# Substitutions in a minibinder against a DUF4292 domain-containing protein

The target is a DUF4292 domain-containing protein from Bacteroidota.

Target sequence: MKKLTFLLAIGSLLVAGCTTDPAADPFLITQDQVGKLHRDHTLSQLDSIYRADSLVRDTTRSQLGSASRIEVYEKGGKHLLTLSPAGDSLNLIGNIRVHDKRFTTDKNIFLGSTFGEIKEQYEIRKVITSLNNVLVLLKGTDVYITISRESLPASLRYSRDPIEAVQIPDSAPVKYLMVGWD

Starting binder sequence: NDDDDESKKENKKEVSAVFEILKIQFPDFNEKEIERSFKMVKKHISDESSEELVRKAEEWLEEKAKEKEKKQ

Computed backbone of the complex, before any changes:
Amino acid sequence: MKKLTFLLAIGSLLVAGCTTDPAADPFLITQDQVGKLHRDHTLSQLDSIYRADSLVRDTTRSQLGSASRIEVYEKGGKHLLTLSPAGDSLNLIGNIRVHDKRFTTDKNIFLGSTFGEIKEQYEIRKVITSLNNVLVLLKGTDVYITISRESLPASLRYSRDPIEAVQIPDSAPVKYLMVGWD
Amino acid sequence: NDDDDESKKENKKEVSAVFEILKIQFPDFNEKEIERSFKMVKKHISDESSEELVRKAEEWLEEKAKEKEKKQ
Repeated sequence: MKKLTFLLAIGSLLVAGCTTDPAADPFLITQDQVGKLHRDHTLSQLDSIYRADSLVRDTTRSQLGSASRIEVYEKGGKHLLTLSPAGDSLNLIGNIRVHDKRFTTDKNIFLGSTFGEIKEQYEIRKVITSLNNVLVLLKGTDVYITISRESLPASLRYSRDPIEAVQIPDSAPVKYLMVGWD
Repeated sequence: NDDDDESKKENKKEVSAVFEILKIQFPDFNEKEIERSFKMVKKHISDESSEELVRKAEEWLEEKAKEKEKKQ
């Protein structure tokens, strides 16, 4: 009786411990966190962190030591994240690609955001153009995004000239939402 | 050289972000091939522009894709 009551009380405290950790929002992005993942977590900790989720590891078939991506799926199959090991520290995560709109920064930026909303919350550090994307790096955060070149004005859409932030329409939707810890 | 260290950290973030975008753009290449495109281009460019780095890496990967198709 006393031991059973103690175990139930410990179980209640453990559940209350989970409730006393409500800031561990599974979809919050901060300077140190992307949902359940914290910046200092190691690759060996992922199975514990994502115990209630599904992890799919891309095994490099031809070469050992190649960085392998880890895909995180929610129970039910929703794609949450792609995790990429850090380039020079194979024990840590270097990049995170967000796939689910529930992931939101502490400034309310998410996959449903527009470039205008990003500019309201962050200063633009740099714009880098590529074949299909406009890469946008932000000041004061490890969050970065892309805009599709299809969202540019027609005169710029197929140009190889550098794109300035002022040339990106405020209505342009975020294409990729990323966090770079590397 | 503390100012150089801060500049190197920002350059590393730029290179890492470009690396991730190239992996998405060229899904048929493994990460070592994408990494090699960067190393070859960075070795010959004095970091004048991240867009020049991206353009040259894209050209290198497109040429390697043509070579892969020919050898098949």

Every structure and binding effect described here is computed, and none has been measured.

## Mutant 1: K13R/E14R/E20L/R55Y

Q: What consequence is K13R/E14R/E20L/R55Y predicted to have for the starting binder's hold on the target?

A: Binding is predicted to become much weaker. Originally, binder K13 forms a salt bridge with target D142 and E14 with target R125 and K126, while E20 rests on target N95 and R55 on target R160. The mutant cannot be placed reliably, so its contacts are unknown. Arginine at position 14 may be repelled by the basic target pair. The starting design remains the current lead.

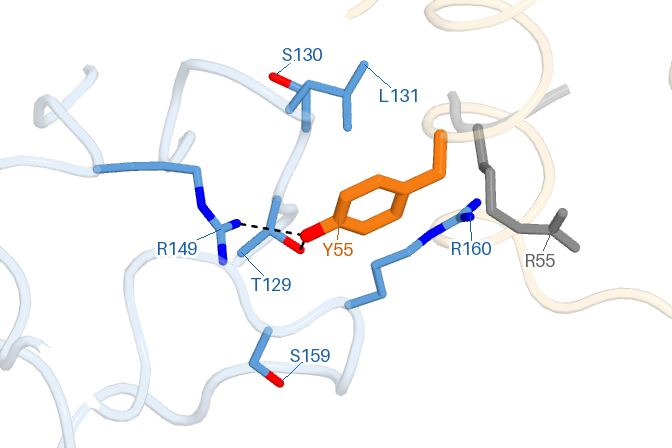
Binder R55Y near target S130, L131 and R160, with the old side chain gray, the new one orange and target residues blue. Dashes in these pictures mark polar contacts in a single prediction; the text follows the consensus of the predictions, so the two can differ.

## Mutant 2: E10F/A17R

Q: Could E10F/A17R give the binder a tighter hold on the target?

A: Yes, a tighter hold is predicted. In binder helix 1, F10 trades a salt bridge with target R125 for packing on target K126 and I128. A17 touches target L135 and Y144, whereas the longer R17 lies along target L137 and Y144, hydrogen-bonds to the target's G180 backbone and pairs with its D182. Arginine plausibly suits a nonpolar patch with an acidic edge, but the whole binder also shifts, so credit is uncertain. Both substitutions carry forward.

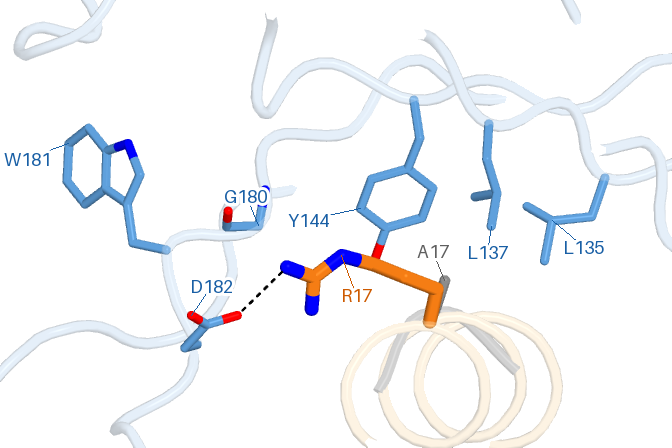
Binder A17R with target L137, Y144, G180 and D182.

## Mutant 3: S16N/I21L/E51Q/E67K

Q: True or false: compared with the current lead, S16N/I21L/E51Q/E67K changes predicted binding very little.

A: False; predicted binding improves. Unlike serine, binder N16 reaches the backbone of target D182 with a hydrogen bond. L21 keeps isoleucine's packing on target N133, L135 and T146 and adds target Y176, perhaps a better fit for this largely nonpolar surface. Q51 keeps the hydrogen bond to target T129, and position 67 makes no lasting contact either way. All four substitutions carry forward.

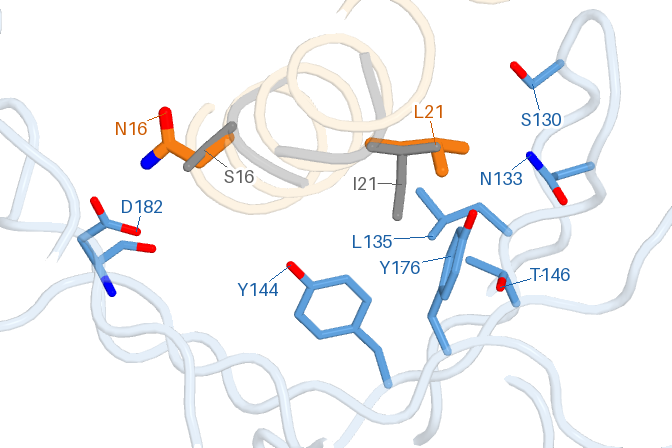
Binder I21L and S16N with target L135, T146, Y176 and D182.

## Mutant 4: D4E/K13R/K32P

Q: Does D4E/K13R/K32P enhance predicted binding?

A: No, it greatly reduces predicted binding. The binder adopts a different pose, and R13 lacks the salt bridge that K13 makes with target D142. Positions 4 and 32 have little or no target contact, though proline could disturb binder helix 2. The current lead stays.

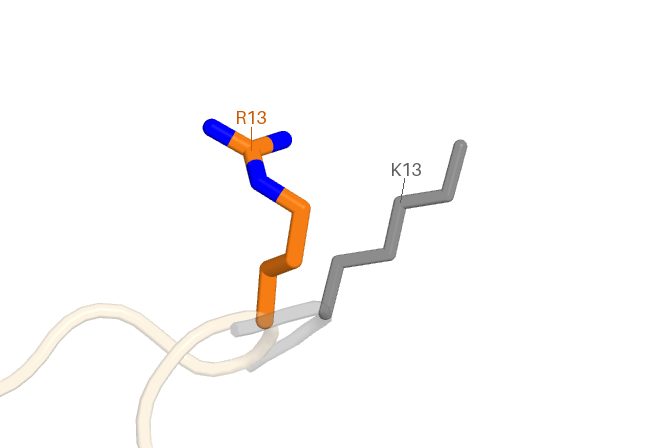
Binder K13R, with the old binder laid onto the new pose and no target residue close enough to draw.

## Mutant 5: K13E/R17K/K23E/Q25K

Q: What is the expected binding outcome of K13E/R17K/K23E/Q25K?

A: Probably greatly diminished binding. The pose shifts, and binder E13 pairs with target R125 instead of D142. K17 loses arginine's polar contacts with target G180 and D182 and sits near the like charge of target R125. K25 hydrogen-bonds to target N132 instead of S130 and N133. New salt bridges from E23 to target R61 and R69 apparently cannot compensate, and the current lead stays.

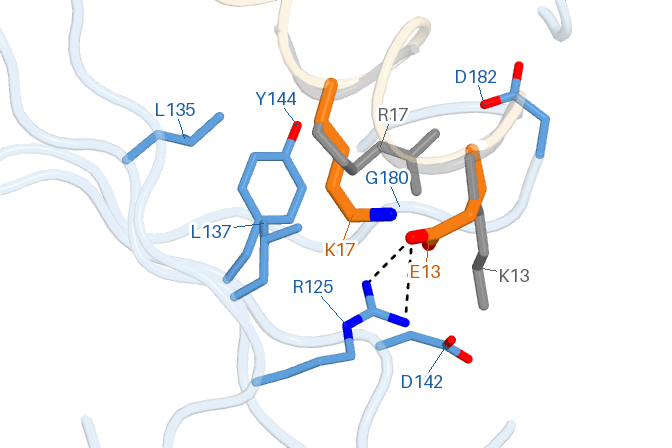
Binder R17K and K13E with target R125, D142, G180 and D182.

## Mutant 6: E20D/K23F/E58R

Q: Should E20D/K23F/E58R go into the affinity-maturation round?

A: No; it is predicted to undermine binding severely. In binder helix 3, E58 hydrogen-bonds to target S130 and the L131 backbone, whereas R58 merely leans on L131, plausibly because arginine is a poor hydrogen-bond acceptor. D20 still touches target N95 but lies close to the negative charge of target D182. F23 gains packing on target R61 and R69 without rescuing the mutant.

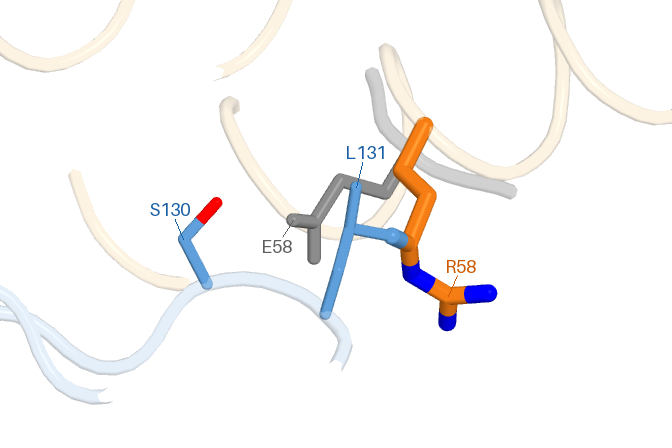
Binder E58R with target S130 and L131.

## Mutant 7: Q25E/E31D/E48P

Q: What consequence is Q25E/E31D/E48P predicted to have for binding?

A: Predicted binding becomes stronger. Binder Q25 hydrogen-bonds to target S130 and N133; E25 keeps these partners and adds target N132 and the backbones of N132 and N133. A carboxylate, with both oxygens accepting, probably suits this donor-rich loop. D31 only grazes the target and P48 stays clear. Although F10 loses its packing and R17 its salt bridge, all three substitutions carry forward.

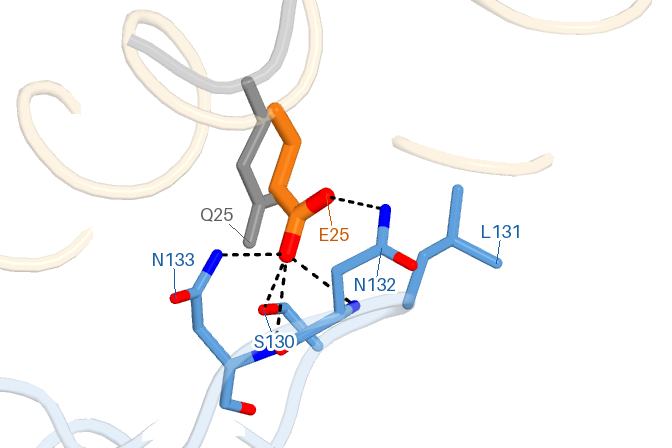
Binder Q25E with target S130, L131, N132 and N133.

## Mutant 8: E20K/R55K

Q: Could E20K/R55K give the binder a tighter hold?

A: No, the predicted hold stays similar. Binder K20 still rests on target N95 and adds a hydrogen bond to target S84. K55 loses arginine's packing on target R160, but also the close approach of like charges, so these effects may cancel. The current lead stays.

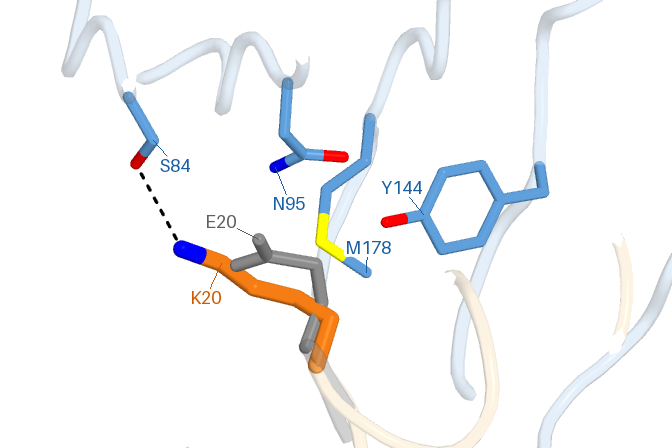
Binder E20K with target S84 and N95.

## Mutant 9: N1S/D3L/V18I

Q: True or false: compared with the current lead, N1S/D3L/V18I changes predicted binding very little.

A: False; predicted binding deteriorates. Binder positions 1 and 3 stay off the target. I18 packs on target I128, which valine only brushes, but hydrogen bonds from N16 to target D182 and from E25 to target S130 disappear. The extra bulk may nudge helix 1 away from its polar partners. The current lead stays.

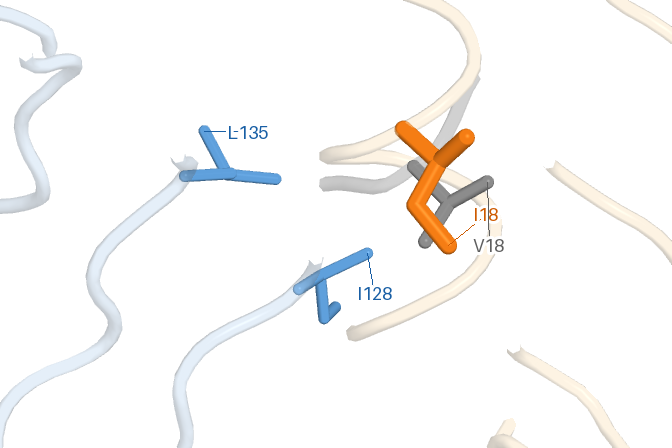
Binder V18I with target I128 and L135.

## Mutant 10: L21M/R55K/E58Q/E62D

Q: Does L21M/R55K/E58Q/E62D enhance predicted binding?

A: No, it reduces predicted binding. Binder M21 keeps target S130 and L135 but loses N133, and nearby E25 loses its hydrogen bonds to target N132. The shorter D62 scarcely reaches target L131, and K55 leaves target R160. Q58 preserves glutamate's contacts. A looser fit around the target's S130–N133 loop may be responsible. The current lead stays.

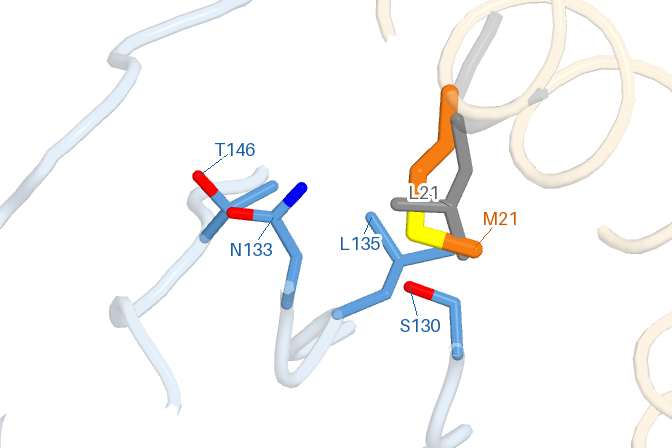
Binder L21M with target S130, N133 and L135.

## Mutant 11: L21N/I24Y/P27Q/E58H

Q: What is the expected binding outcome of L21N/I24Y/P27Q/E58H?

A: Probably much poorer binding. Binder N21 hydrogen-bonds to target S130 and N133 but offers less nonpolar surface to target L135. Y24 adds target R69 and R97 to isoleucine's partners, Y176 and M178. The pose shifts, Q27 loses proline's backbone hydrogen bond to target R61, and H58 leaves target S130 and L131. These losses seem to outweigh the gains, and the current lead stays.

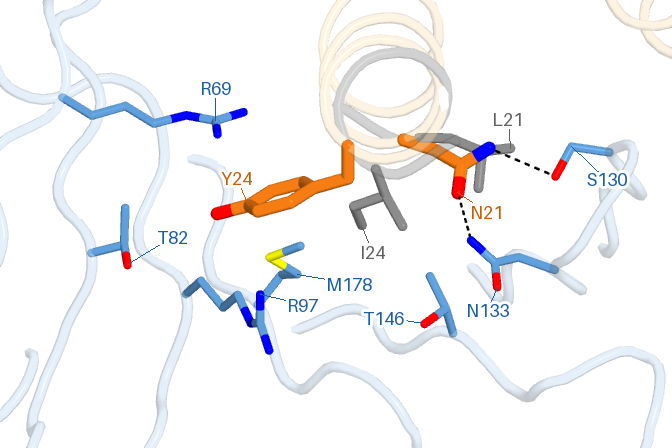
Binder I24Y and L21N with target R69, R97, S130, N133 and M178.

## Mutant 12: D5P/E14A/R17N/D28G

Q: Should D5P/E14A/R17N/D28G go into the affinity-maturation round?

A: Optional; predicted binding seems unaffected. Binder A14 gives up the salt bridge with target K126. N17 still packs on target L137 and Y144 but loses the hydrogen bond to the target's G180 backbone. K13 picks up that bond, which may compensate. Positions 5 and 28 have little or no target contact. The current lead stays.

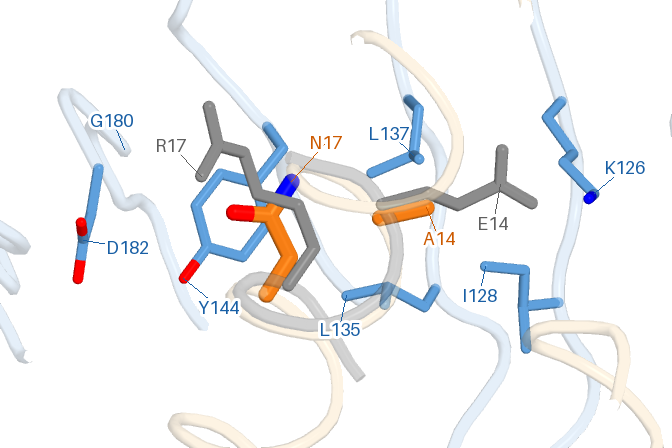
Binder R17N and E14A with target K126, L137, Y144 and G180.

## Mutant 13: E25Q/E58Y

Q: What consequence is E25Q/E58Y predicted to have for binding?

A: Predicted binding becomes weaker. Binder Q25 only skims the target loop that E25 grips through S130, N132 and N133. Y58 hydrogen-bonds to target N132 instead of the L131 backbone and loses target S130. Together with mutant 7, this suggests that the loop prefers a carboxylate at position 25, although neither mutant isolates it. The current lead stays.

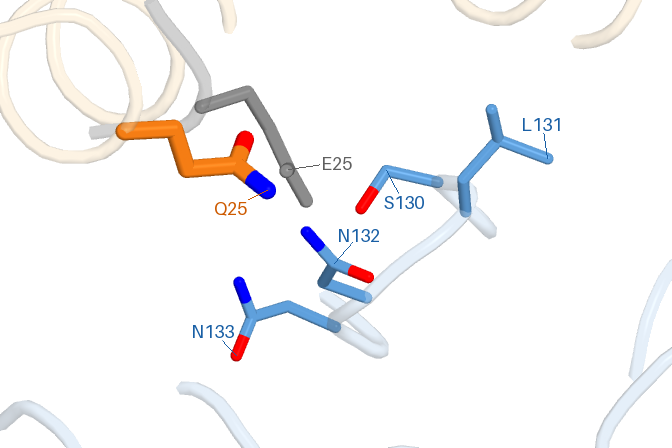
Binder E25Q with target S130, L131, N132 and N133.

## Mutant 14: V54L/E59K

Q: Could V54L/E59K give the binder a tighter hold?

A: No, the modelled hold is about the same. Binder L54 keeps valine's contact with target S130 but loses target I128, which V18 now touches. K59 forfeits the salt bridge with target R160, suggesting that this pairing is dispensable. The current lead stays.

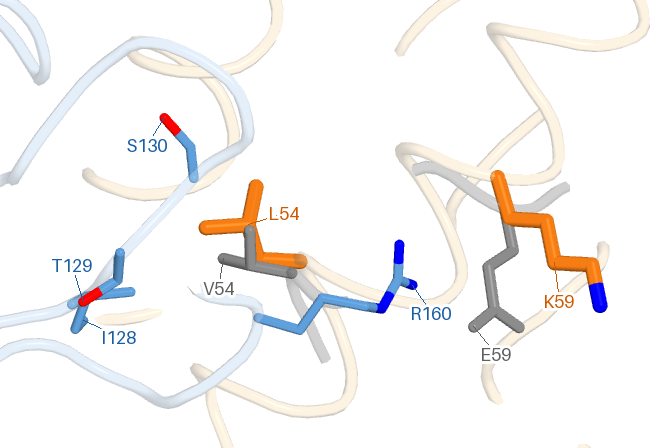
Binder V54L and E59K with target I128, S130 and R160.

## Mutant 15: N16L/R55K

Q: True or false: compared with the current lead, N16L/R55K changes predicted binding very little.

A: True. Binder L16 still packs on target D182, but its side chain cannot hydrogen-bond as asparagine does. K55 again leaves target R160. Neither lost contact seems essential, and the current lead stays.

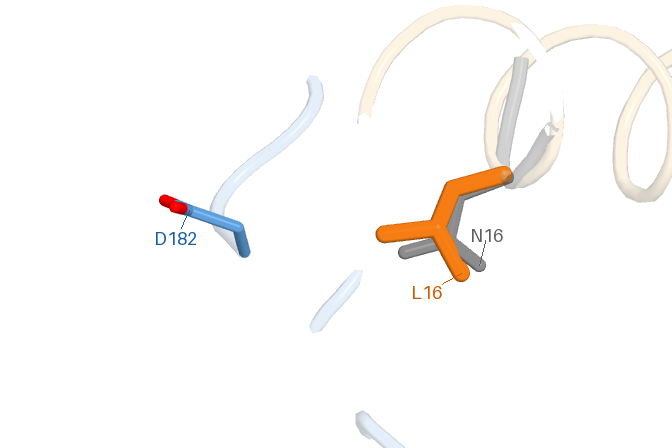
Binder N16L with target D182.

## Mutant 16: E14A/K32Y/E59S

Q: Does E14A/K32Y/E59S enhance predicted binding?

A: No, it lowers predicted binding. Binder A14 and S59 give up salt bridges with target K126 and R160, respectively, while Y32 only grazes target L64 and S66. Each bridge is lost without apparent cost in mutant 12 or 14, so losing both may matter, or Y32 may be responsible. The contacts do not settle it. The current lead stays.

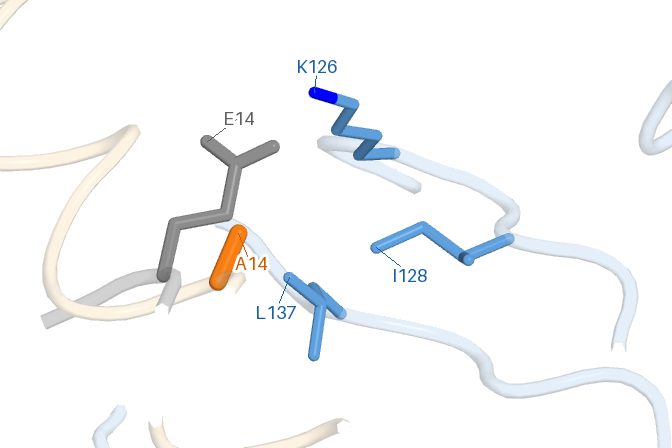
Binder E14A with target K126, I128 and L137.

## Mutant 17: K13R/E20K/F29L/E58R

Q: What is the expected binding outcome of K13R/E20K/F29L/E58R?

A: Probably sharply diminished binding. No reliable pose emerges. In the current lead, binder K13 and F29 hardly touch the target, E20 rests on target N95, and E58 holds target S130 and L131. E20K is tolerated in mutant 8, whereas K13R and E58R appear only in poorly performing mutants, making them likelier suspects. The current lead stays.

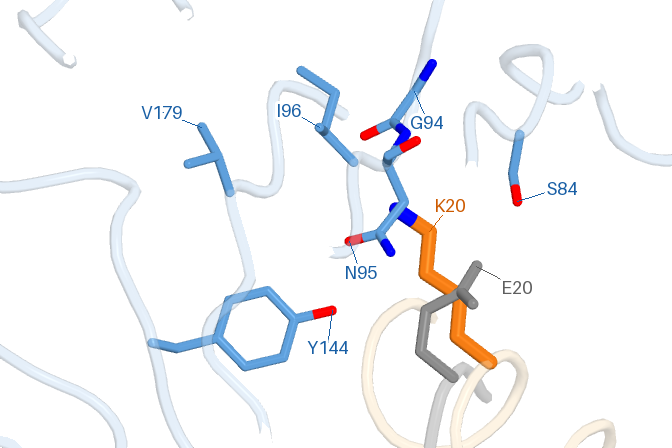
Binder E20K with target S84, N95 and Y144, the mutant laid onto the earlier design's pose.

## The overall best design

Mutant 7 is the best design, carrying E10F/S16N/A17R/I21L/Q25E/E31D/E48P/E51Q/E67K. Its interface is confidently modelled, and its predicted binding is far better than that of the starting binder.

Final binder sequence: NDDDDESKKFNKKEVNRVFELLKIEFPDFNDKEIERSFKMVKKHISDPSSQELVRKAEEWLEEKAKKKEKKQ

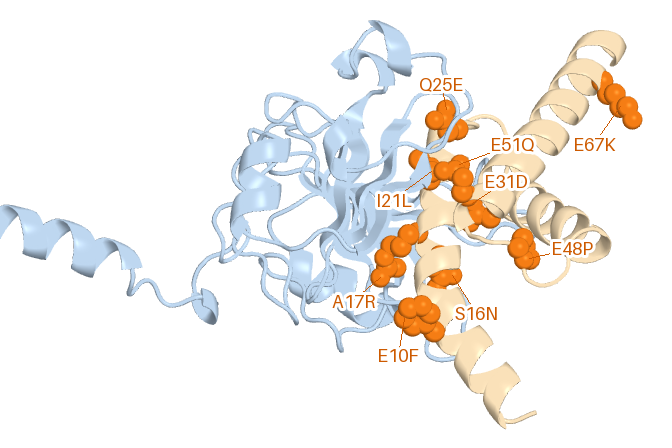
The whole final complex, with the target pale blue, the binder pale orange and side chains that differ from the start as orange spheres.

## What this target wants from a binder

The predictions favor gripping the target's S130–N133 loop from both helix 1 and helix 3, with glutamates at binder positions 25 and 58 accepting hydrogen bonds. Binder Q51 adds bonds to neighboring target T129. Every mutant replacing E25 or E58 fares worse, though always alongside other substitutions.

They also favor moderately sized nonpolar side chains: binder L21 on target L135, I24 on target Y176 and M178, and V54 on target I128. Binder position 17 needs to reach target L137 and Y144, which arginine does, as does asparagine in one tolerated combination. Positions 16, 20, 54 and 55 allow some variation.

The predictions argue against positive charge at binder positions 25 and 58, against replacing L21 or K13, and against removing the E14 and E59 salt bridges together. These warnings all come from combined substitutions, and the contacts do not explain the one about K13. New contacts elsewhere, as with I18, F23 or Y24, bring no predicted gain when the grip on the target loop loosens.